# Interface changes in a minibinder designed against a DUF732 protein

The target was a DUF732 domain-containing protein from Actinomycetes.

Target sequence: MKNRCGAAASAVLTVMSIGWATPAHADVDTDFANTLHGFGIYGQRDYNAWLAKIACRRLSTGVDADASQSAVFLSRNLARTMNTGQVWQFLGTAVSLYCPQHTAALAEMSGDRR

Starting sequence of the 64-residue minibinder: SLVKRILESKKFKKMAEENKDDPAMQKFVKFLDKLDNGEEMDEGSEDYSVLKDMAIQFAEDYLQ

Co-folded model of the target and the binder:
Amino acid sequence: MKNRCGAAASAVLTVMSIGWATPAHADVDTDFANTLHGFGIYGQRDYNAWLAKIACRRLSTGVDADASQSAVFLSRNLARTMNTGQVWQFLGTAVSLYCPQHTAALAEMSGDRR
Amino acid sequence: SLVKRILESKKFKKMAEENKDDPAMQKFVKFLDKLDNGEEMDEGSEDYSVLKDMAIQFAEDYLQ
Repeated sequence: MKNRCGAAASAVLTVMSIGWATPAHADVDTDFANTLHGFGIYGQRDYNAWLAKIACRRLSTGVDADASQSAVFLSRNLARTMNTGQVWQFLGTAVSLYCPQHTAALAEMSGDRR
Repeated sequence: SLVKRILESKKFKKMAEENKDDPAMQKFVKFLDKLDNGEEMDEGSEDYSVLKDMAIQFAEDYLQ
């Protein structure tokens, strides 16, 4: 643990070198899988993580112009076993864990009901 | 090429086998095979855009 950004000089000298590591938190793909499982969405951890990052990439590059287009794409091409609600649960969780900068776009799309 | 690197990787072979019944994986495998064989594809289609993003993301996640 030698990567002390040289910043041990913060004003909190009494707590140096303790407790800032979150060693289990680095496994976001497992967190994603566990959350999906709670929605009844099953499948291979790495496969679902890969699909989630594809959705994030498409939103970030603008290939999917909004979350509604991303959800349609998922439902027609990537999510053969998920119903419409589960597709939105998948997408919302994926954005939350892998591309949280797009969370506001999801809130805007929830108003596009029919 | 990127396509050959994906096709030859242990990760892809495992993932393709584990998800062989998934239509998205089936399309992805066919896409990679067509590119590897030099087959002409409609690069303006939505399917091509999706499958290209899948390949790029796979390389970023699993090939280094």

The site on the target combined aromatic side chains (Tyr47, Trp50, Phe73), aliphatic ones (Leu51, Ile54) and basic ones (Lys53, Arg57, Arg58), all on helices. It also included Gln44, Asp46 and the stretch from Arg76 to Arg80, where a helix gave way to a loop.

All structures and binding outcomes described here were computed, and none was measured. Each variant was made by changing the parent sequence, the best binder design at that point, and was compared with it.

## 1. Alanine 24 to lysine and phenylalanine 28 to tyrosine

Changing alanine 24 to lysine and phenylalanine 28 to tyrosine was strongly disfavored by the calculation. In the binder's third helix, Ala24 had rested against target Leu78 and Phe28 against target Trp50. The variant could not be placed reliably on the target. Added polarity may have suited these hydrophobic partners poorly, but neither change was isolated.

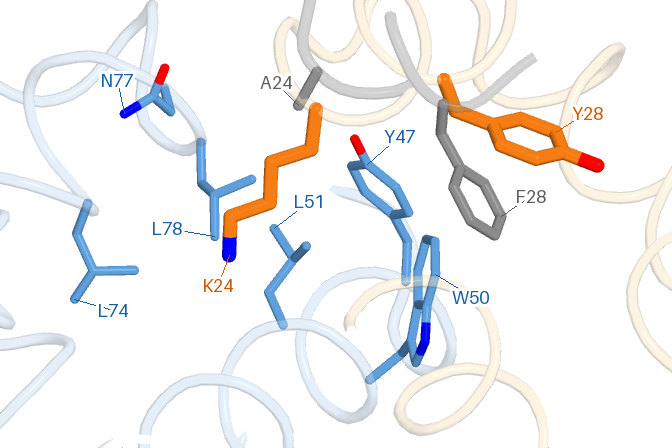
Alanine 24 to lysine and phenylalanine 28 to tyrosine, overlaid on the parent pose near target Trp50 and Leu78, with old side chains gray, new ones orange and target residues blue. In every panel, a dashed line is a polar contact in that particular model; the text goes by what most predictions agree on, which may be fewer bonds.

## 2. Phenylalanine 58 to leucine

The change of phenylalanine 58 to leucine was far inferior by the score. Phe58, in the binder's fourth helix, had lain against target Trp50, and with leucine no dependable pose emerged. Since leucine is also hydrophobic, the size or flat shape of the ring probably mattered.

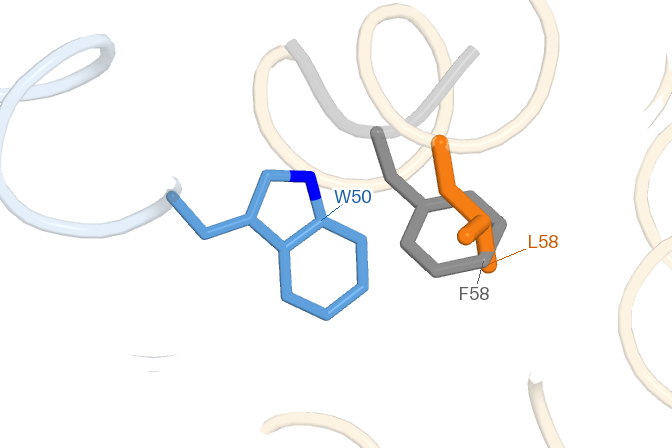
Phenylalanine 58 to leucine, beside target Trp50.

## 3. Methionine 54 to valine

The calculation disfavored methionine 54 to valine. From the fourth helix, binder Met54 had contacted target Trp50 and Ile54, with a hydrogen bond from its backbone to Trp50. Valine touched target Tyr47 and Trp50 but lost that bond and the Ile54 contact, while binder Met15 and Asn19 parted from target Tyr47. Despite some new contacts elsewhere, the short, branched side chain seemed to fit less well than flexible methionine.

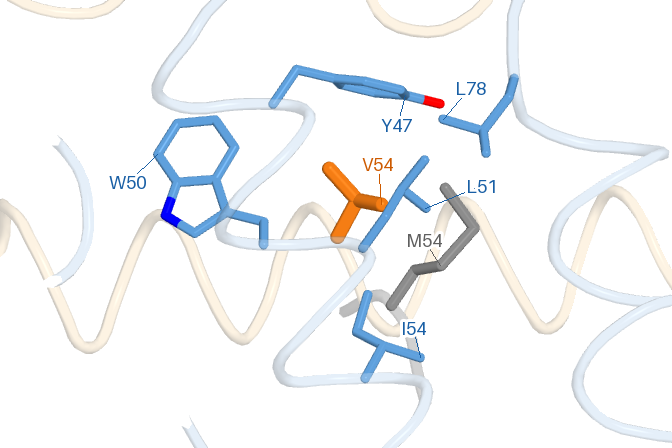
Methionine 54 to valine, among target Tyr47, Trp50 and Ile54.

## 4. Alanine 24 to tyrosine and serine 49 to glutamine

A variant combining alanine 24 to tyrosine with serine 49 to glutamine was inferior by the score. Tyrosine kept the contact with target Leu78, reached target Tyr47, Arg76 and Asn77, and hydrogen-bonded to the Asn77 backbone. However, binder Met15 lost target Tyr47, and glutamine, in the fourth helix, gave up the serine's faint contact with target Arg58 and Val63. The contacts did not clearly explain the result.

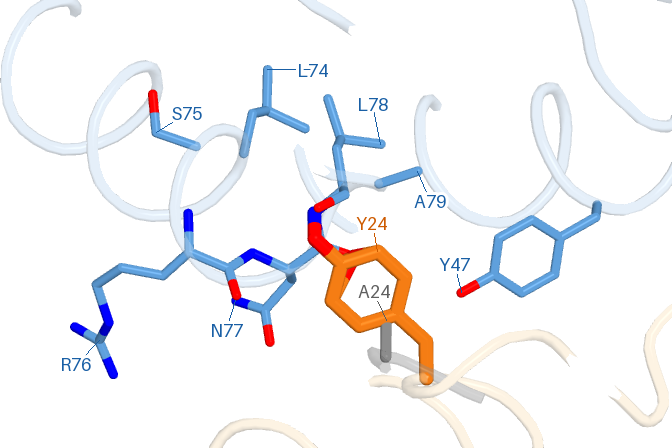
Alanine 24 to tyrosine, near target Tyr47, Arg76, Asn77 and Leu78.

## 5. Phenylalanine 58 to glycine

Changing phenylalanine 58 to glycine was heavily disfavored by the calculation. It removed the side chain that had met target Trp50, and the binding pose became uncertain. Glycine may also have loosened the fourth helix, although the leucine result suggested that losing the ring was damaging enough.

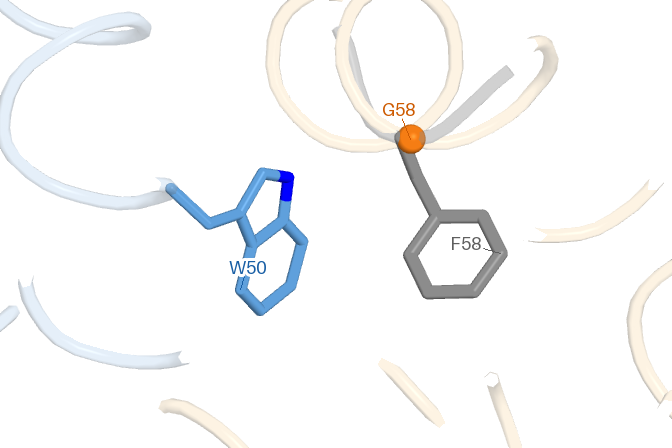
Phenylalanine 58 to glycine, overlaid on the parent pose beside target Trp50.

## 6. Alanine 24 to glycine and phenylalanine 28 to methionine

Together, alanine 24 to glycine and phenylalanine 28 to methionine were much inferior by the score. The binder lost both the methyl group facing target Leu78 and the ring facing target Trp50, and no trustworthy complex was predicted. Loss of aromatic packing was a plausible cause, though the two effects could not be separated.

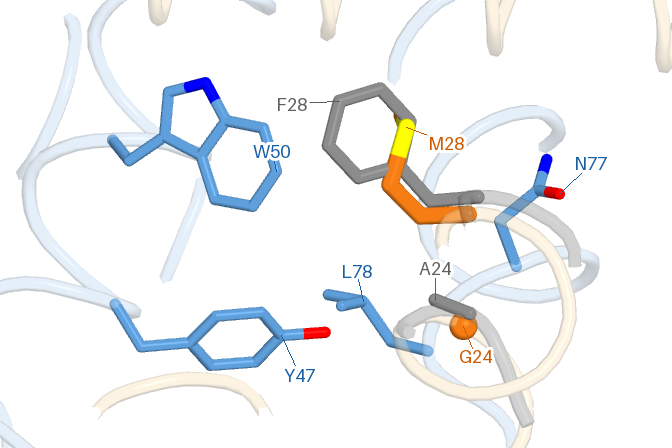
Alanine 24 to glycine and phenylalanine 28 to methionine, near target Trp50 and Leu78.

## 7. Aspartate 22 to methionine

Changing aspartate 22 to methionine was favored by the calculation, and this variant became the parent sequence. In the loop before the third helix, binder Asp22 had touched and hydrogen-bonded to target Tyr47. Methionine gave up the bond but lay against both Tyr47 and target Ala79. Binder Pro23 gained contact with target Asn77, and binder Ala24 gained packing and a backbone hydrogen bond with target Tyr47. A long, uncharged side chain apparently helped this segment settle against the tyrosine.

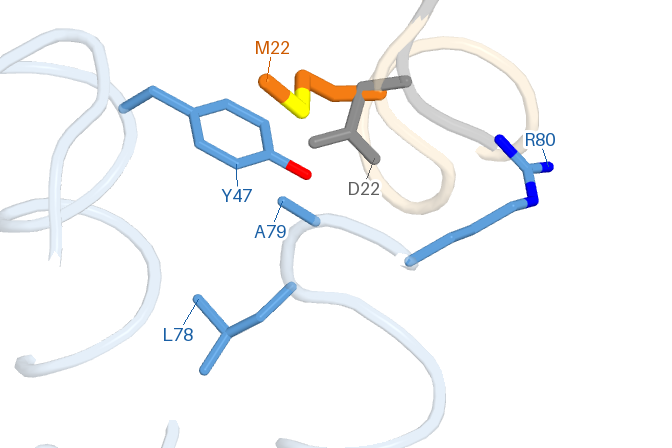
Aspartate 22 to methionine, near target Tyr47 and Ala79.

## 8. Proline 23 to valine and phenylalanine 28 to tyrosine

The pairing of proline 23 to valine with phenylalanine 28 to tyrosine proved far inferior by the score. Binder Pro23, at the start of the third helix, had met target Asn77, Leu78 and Arg80, and binder Phe28 had met target Trp50. No reliable pose remained. The tyrosine shared with variant 1 cast suspicion on its added hydroxyl, but losing the rigid proline could also have contributed.

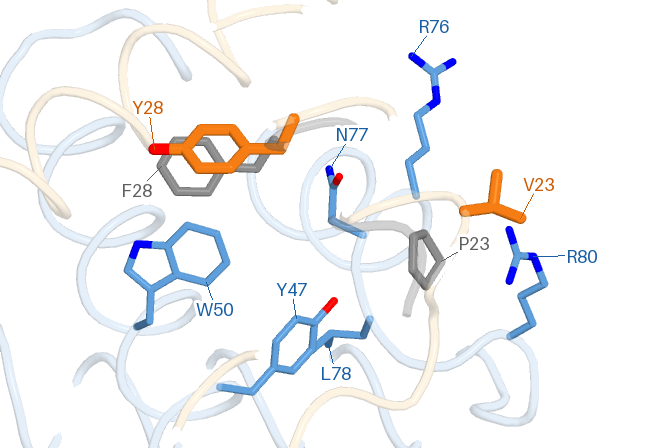
Proline 23 to valine and phenylalanine 28 to tyrosine, overlaid on the parent pose near target Trp50, Asn77 and Arg80.

## 9. Methionine 22 to leucine and glutamate 60 to tryptophan

The calculation strongly disfavored methionine 22 to leucine combined with glutamate 60 to tryptophan. Leucine retained target Tyr47 but no longer reached Ala79, and the contacts gained by binder Pro23 and Ala24 in variant 7 disappeared. In the fourth helix, tryptophan abolished the glutamate's salt bridge to target Arg57 and found no lasting partner. Either loss might have accounted for the decline.

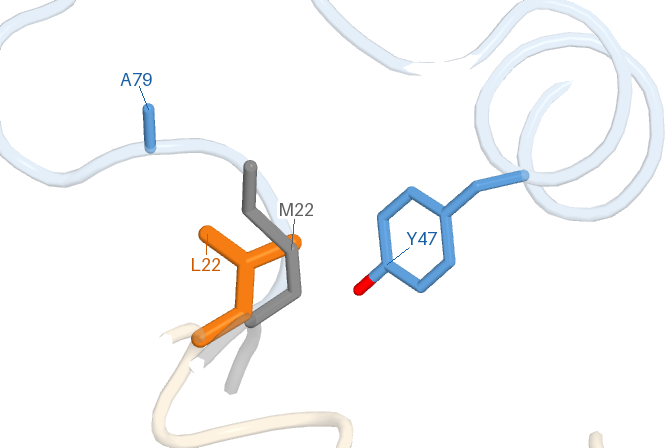
Methionine 22 to leucine, beside target Tyr47 and Ala79.

## 10. Methionine 15 to phenylalanine and isoleucine 56 to glutamate

A variant combining methionine 15 to phenylalanine with isoleucine 56 to glutamate was far superior by the score, and both changes entered the parent sequence. In the second helix, phenylalanine kept the methionine's contacts with target Asp46 and Trp50 and added Tyr47. In the fourth, glutamate formed a salt bridge with target Arg57, which isoleucine had only grazed. Binder Ala24 also reached target Trp50, and binder Glu46 paired with target Arg58. Aromatic packing and charge complementarity may both have helped.

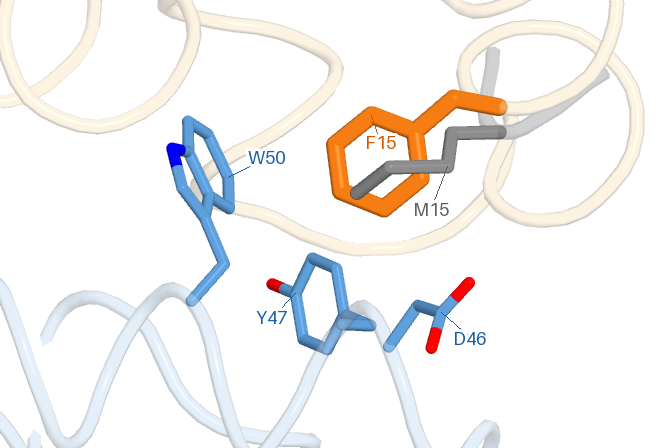
Methionine 15 to phenylalanine, among target Asp46, Tyr47 and Trp50.

## 11. Phenylalanine 15 to lysine and proline 23 to leucine

Changing phenylalanine 15 to lysine and proline 23 to leucine was sharply disfavored by the calculation. The phenylalanine had covered target Asp46, Tyr47 and Trp50, and the proline had sat against target Asn77, Leu78 and Arg80. With a charge replacing the aromatic ring and the helix start less constrained, both patches may have been disturbed, but the pose was too uncertain to tell.

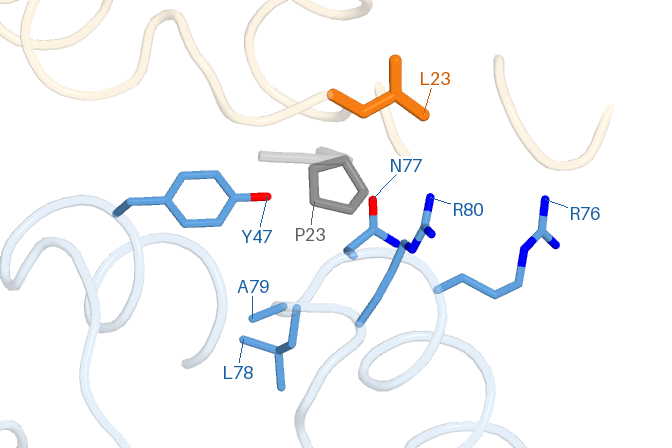
Proline 23 to leucine, near target Asn77, Leu78 and Arg80.

## 12. Aspartate 53 to leucine

By the score, aspartate 53 to leucine was inferior to the parent sequence. This fourth-helix position still touched target Arg57 but lost its salt bridge to target Arg58. The bridges from binder Glu46 to Arg58 and from binder Glu56 to Arg57 also vanished, suggesting that the aspartate supported a wider network of charge pairs.

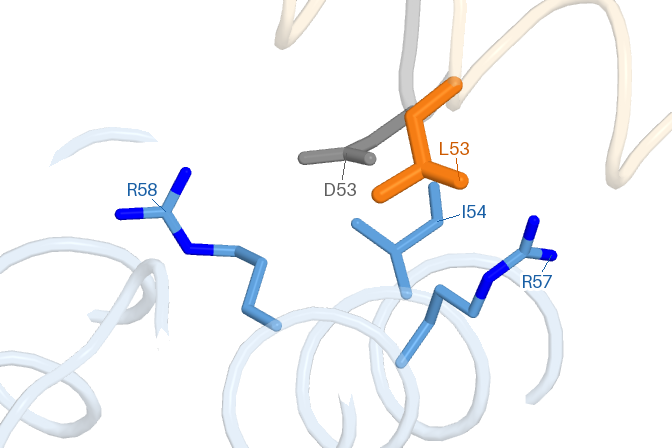
Aspartate 53 to leucine, near target Ile54, Arg57 and Arg58.

## 13. Aspartate 53 to isoleucine and glutamate 56 to aspartate

The calculation disfavored aspartate 53 to isoleucine together with glutamate 56 to aspartate. Isoleucine contacted target Ile54 and Arg57 but could not replace the salt bridge to Arg58. Binder Asp56 kept the negative charge yet only brushed target Arg57, probably because it was shorter than glutamate. Extra hydrophobic contact did not appear to compensate for the lost ion pairs.

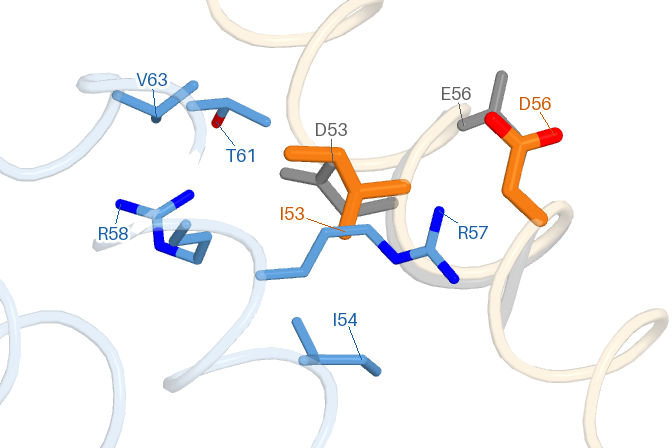
Aspartate 53 to isoleucine and glutamate 56 to aspartate, near target Ile54, Arg57 and Arg58.

## 14. Phenylalanine 15 to valine

The single change of phenylalanine 15 to valine was much inferior by the score. Valine lost target Asp46, Tyr47 and Trp50 and made only glancing contact with target Gln44. Binder Ala24 also lost its hydrogen bond to target Tyr47 and its contact with Trp50. Position 15 thus seemed to need enough reach to meet the target's aromatic pair.

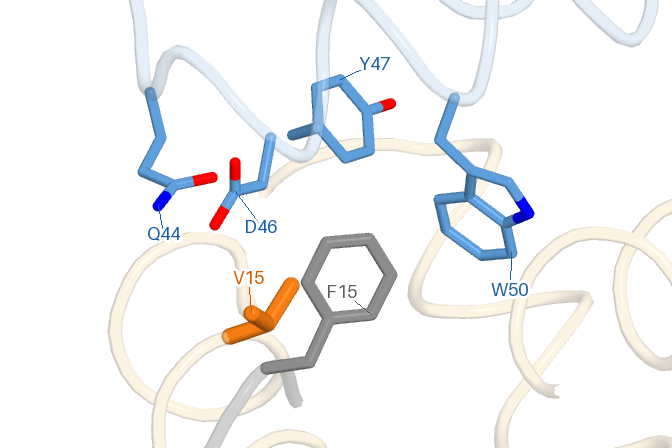
Phenylalanine 15 to valine, near target Gln44, Asp46, Tyr47 and Trp50.

## 15. Phenylalanine 28 to serine and phenylalanine 58 to asparagine

Changing phenylalanine 28 to serine and phenylalanine 58 to asparagine was strongly disfavored by the calculation. Small polar groups replaced rings that had bordered target Trp50, and no convincing pose was found. Binder Phe58 had made only marginal contact with Trp50 in this parent sequence, so the rings may also have supported the binder's own fold.

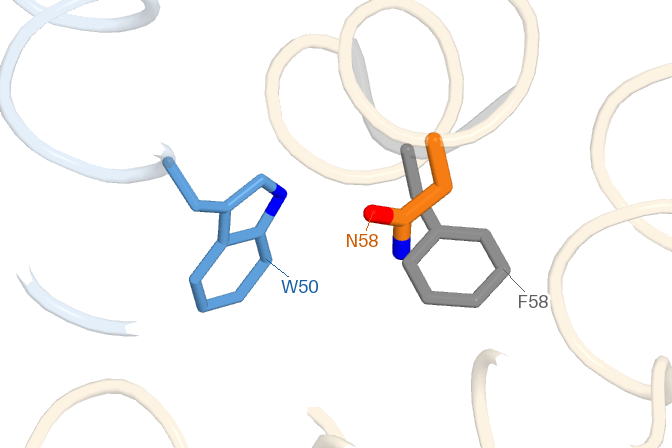
Phenylalanine 58 to asparagine, overlaid on the parent pose beside target Trp50.

## 16. Alanine 24 to glycine and leucine 51 to glycine

The calculation favored alanine 24 to glycine combined with leucine 51 to glycine, and both were carried forward. Binder Gly24 gave up the alanine's packing against target Tyr47, Trp50, Leu51 and Asn77, but kept the hydrogen bond to Tyr47 and formed a backbone-to-backbone bond with Asn77. The backbone of binder Met25 gained a bond to target Tyr47, while binder Lys27 lost its bond to target Arg76.

Position 51, in the binder's fourth helix, had no persistent target contact before or after. A closer backbone approach at position 24 was a possible explanation, although glycine there had also been part of the disfavored variant 6 and was never tested alone.

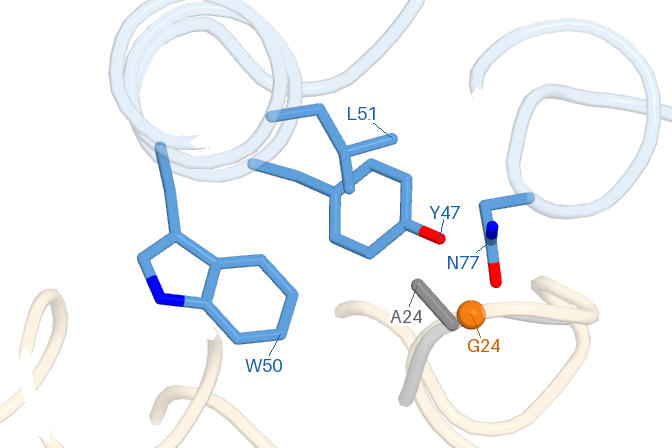
Alanine 24 to glycine, among target Tyr47, Trp50, Leu51 and Asn77.

## 17. Phenylalanine 15 to methionine and asparagine 19 to leucine

A variant with phenylalanine 15 to methionine and asparagine 19 to leucine was about equal by the score, and the parent sequence was retained. Methionine kept target Tyr47 but lost Asp46 and Trp50, while binder Lys11 gained contact with target Asp46. One helical turn along, leucine met target Gln44 and Tyr47, as asparagine had. Its hydrophobic surface might have offset the loss of the ring, but the contacts did not establish this.

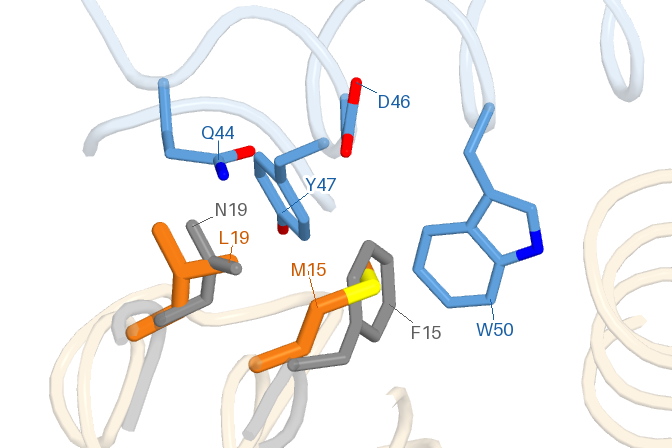
Phenylalanine 15 to methionine and asparagine 19 to leucine, near target Gln44, Asp46, Tyr47 and Trp50.

## The resulting design and the preferences of the site

The best design was variant 16, which was far superior to the start by the score and had a confidently predicted interface. It carried methionine 15 to phenylalanine, aspartate 22 to methionine, alanine 24 to glycine, leucine 51 to glycine and isoleucine 56 to glutamate.

Final sequence: SLVKRILESKKFKKFAEENKDMPGMQKFVKFLDKLDNGEEMDEGSEDYSVGKDMAEQFAEDYLQ

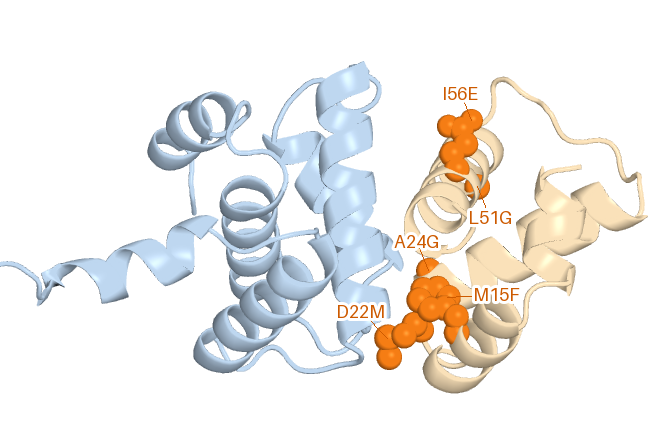
The whole final complex, with the target pale blue, the binder pale orange and side chains that differ from the start as orange spheres.

Around target Tyr47 and Trp50, the predictions favored large hydrophobic side chains on the binder: phenylalanine at 15, 28 and 58, and methionine at 22 and 54. Methionine at 15 served comparably when accompanied by leucine at 19. At the start of the third helix, the preferred design used proline at 23 against target Asn77, Leu78 and Arg80, and a small residue at 24 whose backbone could hydrogen-bond to the target.

Opposite the target's basic patch, the predictions favored an acidic fourth helix. Binder Glu46 and Asp53 paired with target Arg58, binder Glu56 and Glu60 with target Arg57, and binder Asp61 with target Lys53.

The calculations argued against valine at binder position 15 or 54, removal of the ring at 58, and hydrophobic replacement of the acid at 53. Variants that replaced binder Pro23, Phe28 or Glu60, shortened Glu56 or enlarged position 24 were also disfavored, although each carried a second change that may have shared responsibility.